Biochemist: The target is VapC, a ribonuclease from cyanobacteria (Cyanophyceae), or possibly one domain of it, and the binder is a 92-residue miniprotein.

Target sequence: MKALFDTNILVSAMIEAHPNHAISLPWIQRVRNKSISGYISTHSIAELYAVITRLPLPKPLSTQQVHDIIINNLESFHTVDLESADYLQVLKNVTHLNITGGGIYDAIIAQTAIKANVDILLTFNSKHFIRLGKHIAQLVKDPSVWKDIN

Starting binder: MTKEEEAKYIKKLVKILREDAEDGATSRVIRYQIDYFGPALPFKDKKDFKKFLRKVKKELKEIVEESDGDDDDDEEMYSDVFDVLDEYINAD

Where is the site?

Structural biologist: It includes the target's acidic D6, E47 and D106, a nonpolar stretch formed by V51, L55, P56 and L57, and the nearby R54, K127 and H128. The binder's second helix supplies most contacts, with the first and fourth alongside. All structures and effects here are computer predictions, unconfirmed by experiment. Each mutant is built on the best design so far, the incumbent, and compared with it.

Biochemist: Take K12→F and D23→G in the binder's first helix. K12 grazes target P56, and D23 forms a salt bridge with target R54. Is the predicted hold any different?

Structural biologist: Yes, it is far weaker, and no reliable pose emerges. Glycine gives up the charge pair and may loosen the helix, but either replacement could be responsible.

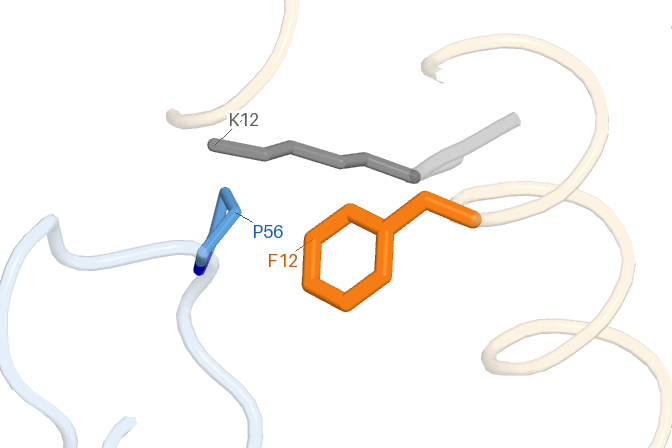
K12→F near target P56, with the old side chain gray, the new one orange and target residues blue. Throughout, dashed lines are the polar contacts of just the one model drawn; the description keeps to bonds found in a majority of the models.

Biochemist: What about D23→Y with E87→Q? In the fourth helix, E87 pairs with target K127 and hydrogen-bonds to H128. Is the predicted effect on affinity positive, negative or null?

Structural biologist: Negative. Y23 only brushes target R54, and Q87 only brushes H128. Removing acids that face basic residues probably costs more than binder I16 recovers through a new backbone hydrogen bond to R54.

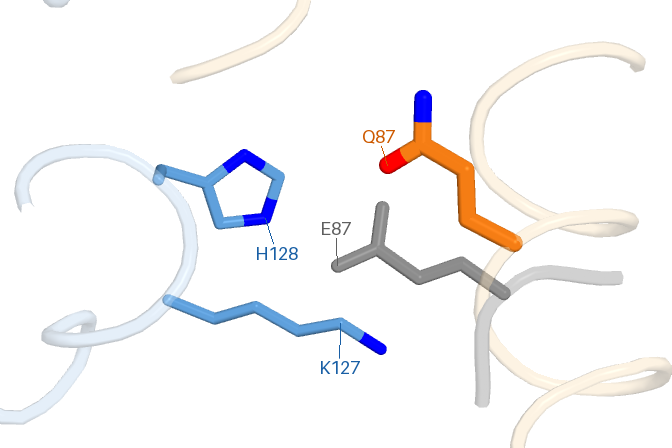
E87→Q beside target K127 and H128.

Biochemist: F49→W is in the third helix and G69→S in a loop, and neither old residue steadily touches the target. Would you expect a stronger binder or a weaker one?

Structural biologist: A stronger one, so both are kept. Neither new residue reaches the target, while binder E87 trades its K127 salt bridge for packing on H128. The contacts don't explain the gain.

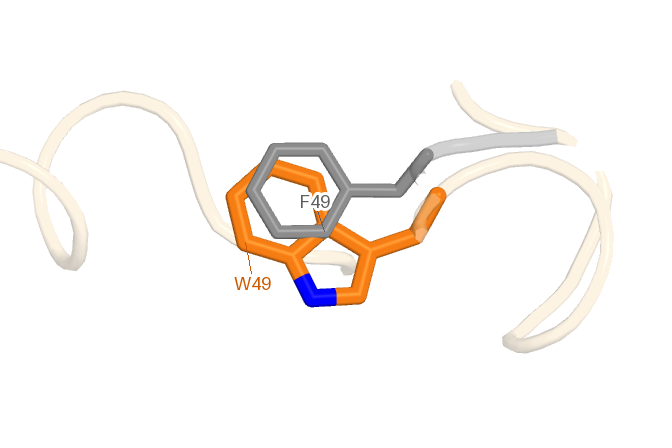
F49→W, with no target residue close enough to draw.

Biochemist: Consider R28→W and R31→H in the second helix. R28 forms salt bridges with target D6, E47 and D106; R31 pairs with D106 and hydrogen-bonds to H128. Does mutant or incumbent bind more strongly in the model?

Structural biologist: The incumbent, by far; the mutant has no dependable pose. Stripping positive charge from beside the target's acids is the likely cause.

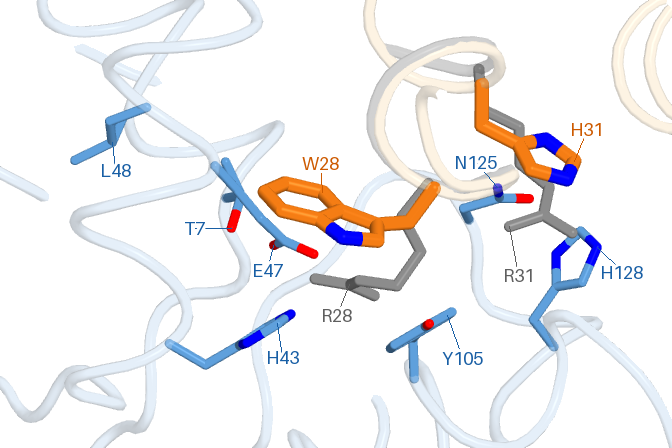
R28→W and R31→H overlaid on the earlier pose, near target E47, Y105 and H128.

Biochemist: Now K12→W and Y32→H. K12 rests on target P56. Y32, in the second helix, hydrogen-bonds to target D6 and packs against T7, N8 and V51. Does the predicted grip change?

Structural biologist: Yes, it loosens greatly. W12 still meets P56, and H32 keeps the packing partners but loses the bond to D6. A smaller, polar ring may fill this spot poorly, though the tryptophan could share the blame.

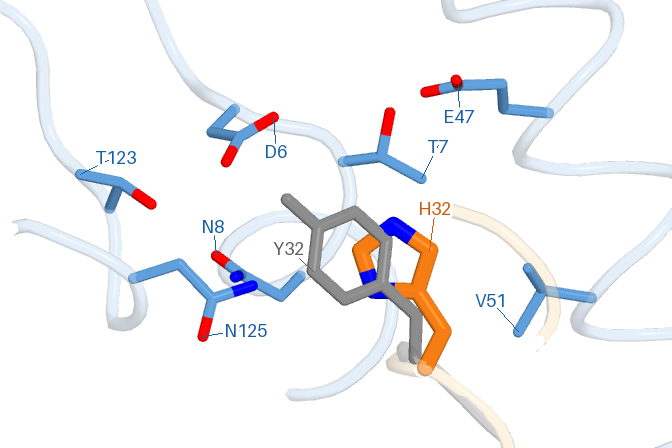
Y32→H among target D6, T7, N8 and V51.

Biochemist: Y36, further along that helix, lies against target A17, H18, L55, P56 and L57, while E87 contacts H128. What is the computed effect of Y36→F with E87→I?

Structural biologist: Strongly negative. F36 keeps most of the packing, exchanging target A17 for P19, but I87 has no lasting contact. Losing the H128 hydrogen bond may matter, as may losing the tyrosine hydroxyl.

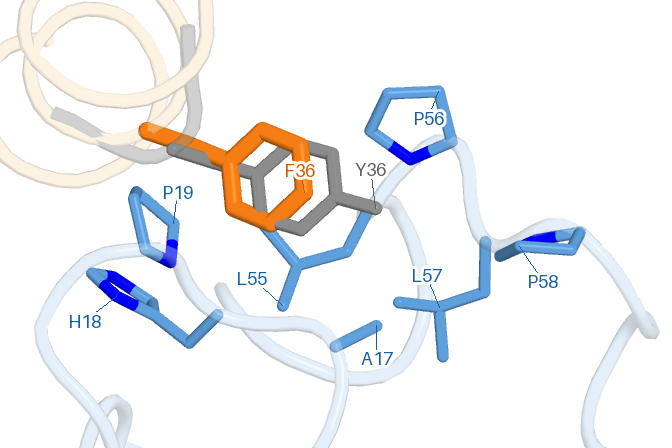
Y36→F beside target A17, H18, P19 and L55 to P58.

Biochemist: And Y36→L with D92→Q, at the binder's tip, where D92 has no steady target contact? Stronger or weaker, as predicted?

Structural biologist: Much weaker. L36 touches target I15 and H18 but leaves L55, P56 and L57, and binder Y32 switches its hydrogen bond from target D6 to E47. Q92 stays clear. Leucine seems too small to span the patch that tyrosine covers.

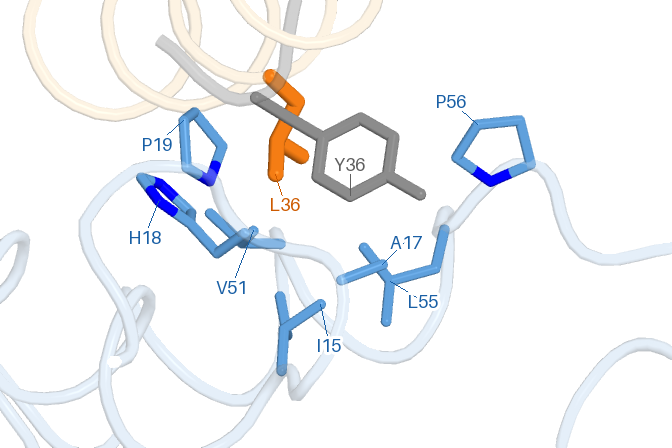
Y36→L near target I15, H18, L55 and P56.

Biochemist: Y32→M replaces the ring that bonds to target D6, and comes with I63→E, away from the interface in the third helix. How does the prediction rank this against the incumbent?

Structural biologist: The mutant appears stronger and becomes the incumbent. M32 packs against target T7, N8, V51 and now E47, and binder R28 gains a hydrogen bond to T7. So the D6 bond is dispensable. A flexible, nonpolar chain may fit better, although E63 could help without touching the target.

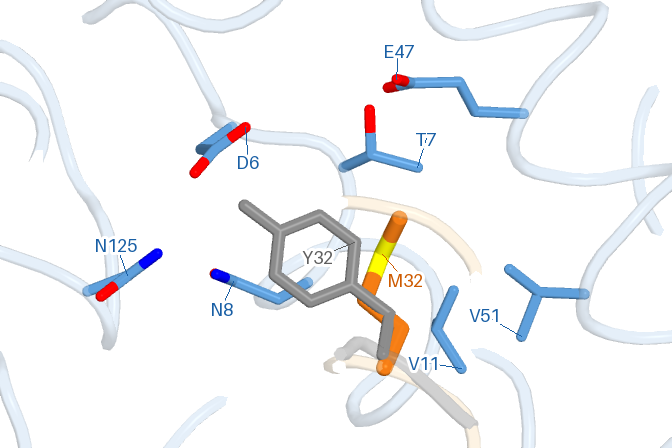
Y32→M among target T7, N8, E47 and V51.

Biochemist: Besides its salt bridges, R28 packs against target Y105 and I109, and E87 touches K127 and H128. With R28→Y and E87→Q, does the modelled binder hold on differently?

Structural biologist: Yes, far less well, and it shifts position. Y28 hydrogen-bonds to target E47 and lies against G102 and Y105, while Q87 loses contact. A neutral ring probably cannot hold the acidic cluster as arginine does.

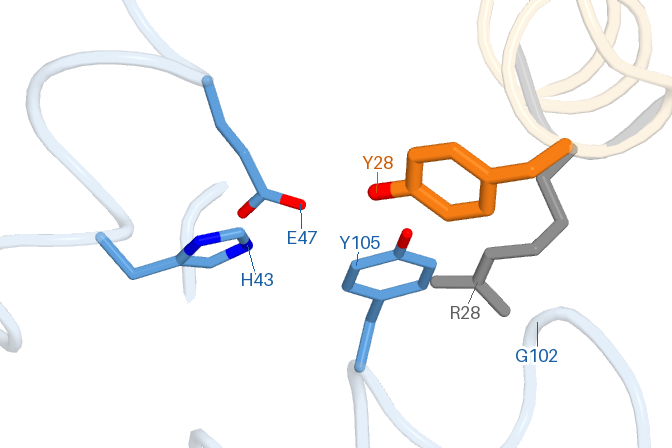
R28→Y near target E47, G102 and Y105, with the old binder overlaid on the new pose.

Biochemist: R31 and E87 both hydrogen-bond to target H128. Is the expected effect of R31→Y with E87→R positive, negative or null?

Structural biologist: Heavily negative. Y31 still leans on H128, but both bonds are gone, and R87 sits near the target's R131. Repulsion between the arginines is a plausible contributor.

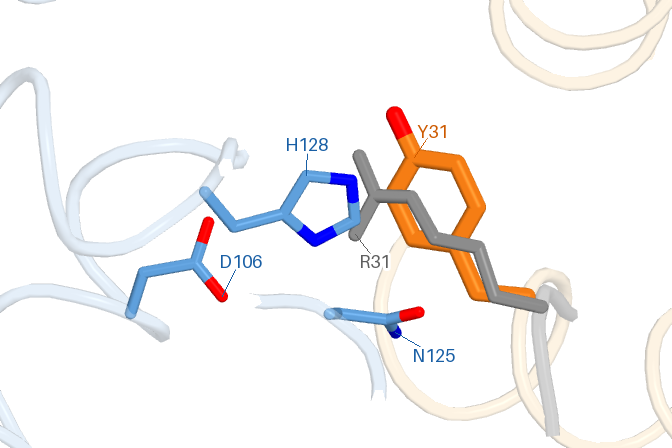
R31→Y beside target D106, N125 and H128.

Biochemist: Take M32→L and Y36→K, with M32 against target T7, N8, E47 and V51, and Y36 across A17, H18 and L55 to L57. Is the predicted binder stronger or weaker?

Structural biologist: Weaker by a wide margin. L32 no longer reaches E47. K36 touches target V51 and L55 and hydrogen-bonds to the R54 backbone, but abandons the rest. Branched leucine and narrow, charged lysine may both cover these surfaces less well.

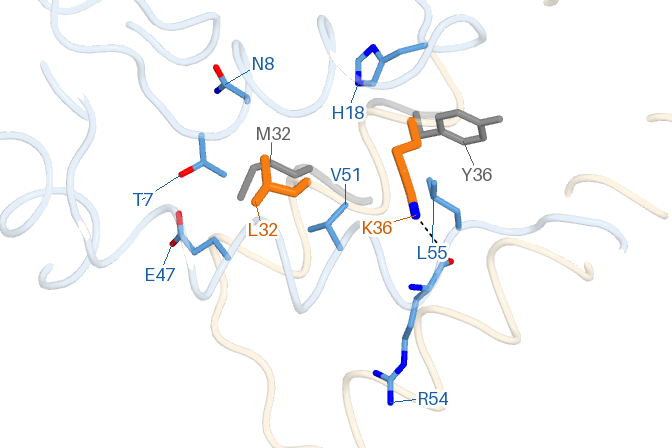
M32→L and Y36→K near target T7, N8, E47, V51, R54 and L55.

Biochemist: R28→L alters the residue in the target's acidic cluster, and E87→G the one beside K127 and H128. Which is predicted to bind better, mutant or incumbent?

Structural biologist: The incumbent, by a long way. The model cannot place the mutant with confidence. Neither new residue offers charge or side-chain hydrogen bonds, so both polar anchors are presumably lost.

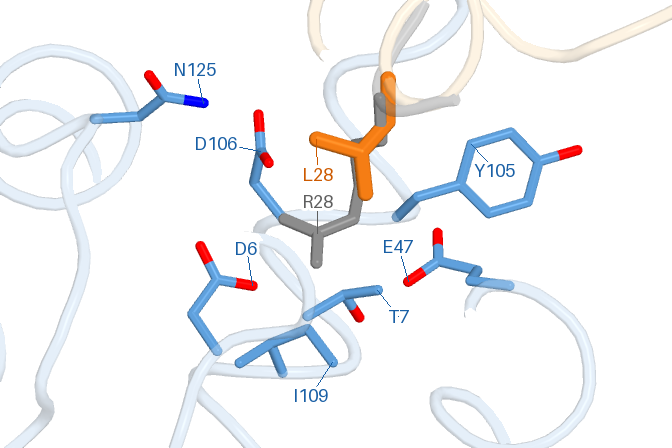
R28→L near target D6, E47, Y105 and D106.

Biochemist: Then R31→M and Q33→H, both in the second helix. R31 bonds to target H128, and Q33 rests on L55. Any change in the predicted hold?

Structural biologist: Yes, it improves, and both replacements carry forward. M31 merely skims target N125 and H128. H33 hydrogen-bonds to the backbone of target V51 and packs against V51, R54 and L55. Its ring, combining a flat face with a hydrogen-bond donor, looks the likelier source of the gain.

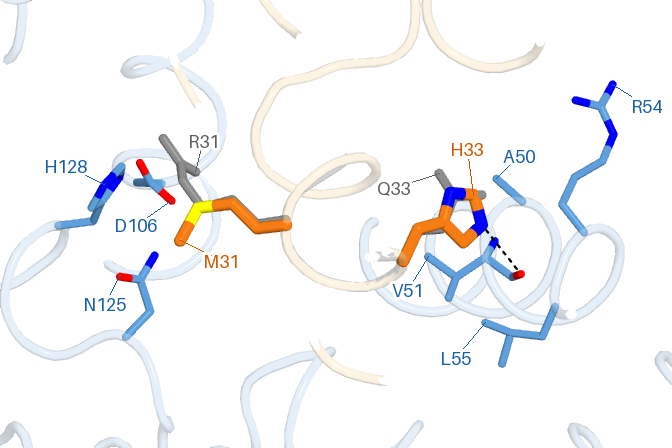
Q33→H and R31→M near target V51, R54, L55, N125 and H128.

Biochemist: M32→K changes the residue against target T7, N8, E47 and V51, and S69→E a loop residue off the interface. What is the computed effect on affinity?

Structural biologist: Sharply negative. K32 keeps the other neighbors but loses E47 and forms no salt bridge, while E69 makes no steady contact. Tucking an unpaired charge against V51 is probably costly, even with acids nearby.

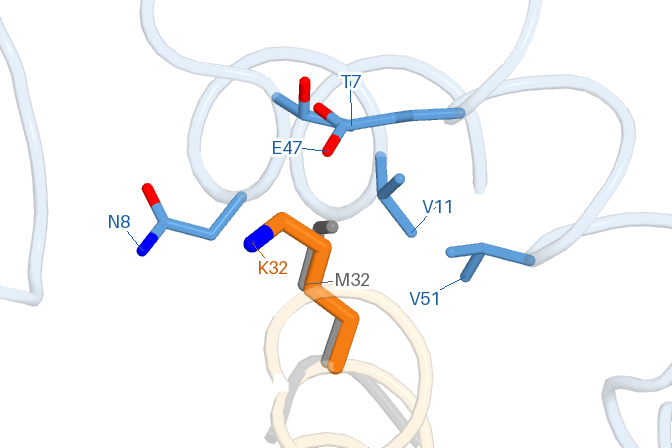
M32→K among target T7, N8, V11, E47 and V51.

Biochemist: M31 hardly meets target N125 and H128, and M77, in the fourth helix, has no stable contact. Should M31→R with M77→I make a stronger or a weaker binder?

Structural biologist: Neither; predicted binding is about equal, and the incumbent stays. R31 regains its hydrogen bond to H128, and I77 stays off the target. Unless the replacements cancel, that bond adds little, which points to H33 for the earlier gain.

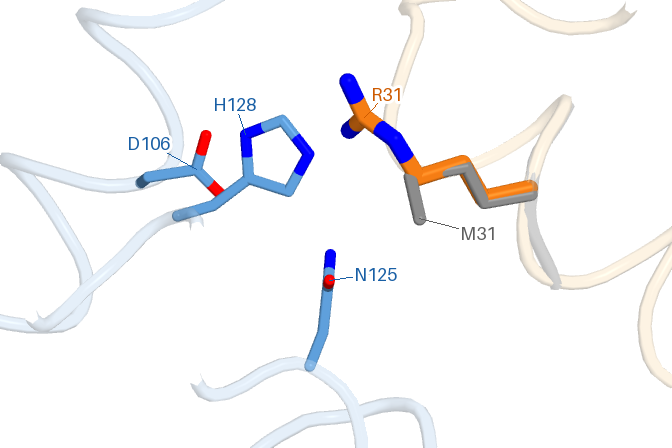
M31→R beside target D106, N125 and H128.

Biochemist: Rank R28→L with H33→S against the incumbent, where R28 meets the target's acids and H33 its V51, R54 and L55. Which does the model favor?

Structural biologist: The incumbent, overwhelmingly, with no trustworthy pose for the mutant. Binder E87 is retained this time, which strengthens the case for R28, though serine is probably also too short to replace the histidine's packing.

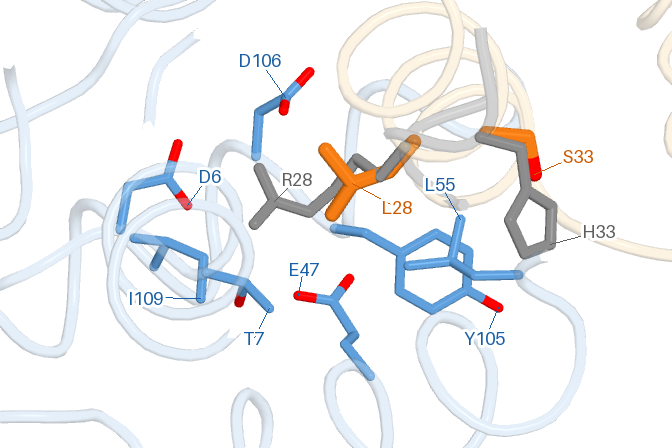
R28→L and H33→S overlaid on the earlier pose, near target D6, E47, L55 and D106.

Biochemist: P39→L and A40→S lie in the loop after the second helix. P39 has no steady contact now, and A40 grazes target P19. Is the predicted hold different?

Structural biologist: Not really, so the incumbent stands. L39 packs on P19, and S40 still just grazes it. Binder M32 loses target E47, and other contacts come and go, so small gains and losses may cancel.

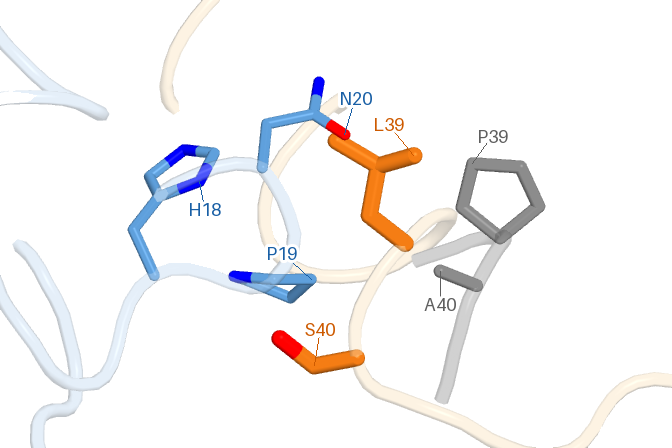
P39→L and A40→S near target H18, P19 and N20.

Biochemist: Which design is best overall?

Structural biologist: The one carrying R31→M, Y32→M, Q33→H, F49→W, I63→E and G69→S. It is predicted to bind far better than the start, with a confidently modelled interface.

Final binder: MTKEEEAKYIKKLVKILREDAEDGATSRVIMMHIDYFGPALPFKDKKDWKKFLRKVKKELKEEVEESDSDDDDDEEMYSDVFDVLDEYINAD

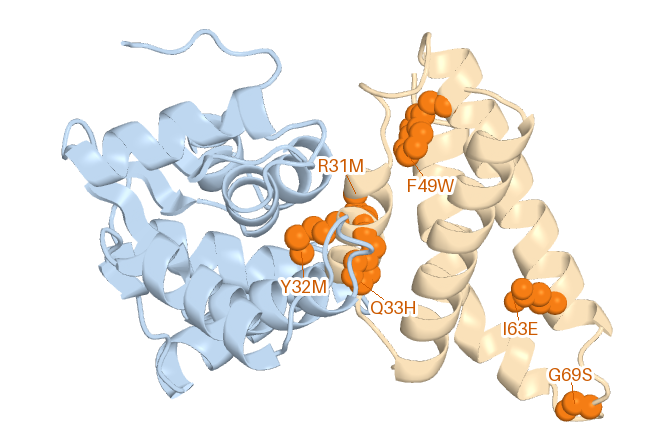
The final complex, with the target pale blue, the binder pale orange and side chains that differ from the start as orange spheres.

Biochemist: So what does this target want from a binder?

Structural biologist: The predictions favor a second helix with arginine at 28 to engage the target's D6, E47 and D106; flexible, uncharged methionine at 32 against T7, N8 and V51; histidine at 33 bonding to the V51 backbone; and tyrosine at 36 spanning H18 and L55 to L57. Position 31 accepts methionine or arginine. On the flanks they favor acids, with binder E19 and D23 facing target R54, and binder E87 facing H128.

They disfavor a neutral residue at 28, lysine, histidine or leucine at 32, giving up the tyrosine at 36, and removing or reversing the flanking negative charges. Because the replacements come in pairs, each of these preferences is inferred from the pattern across mutants.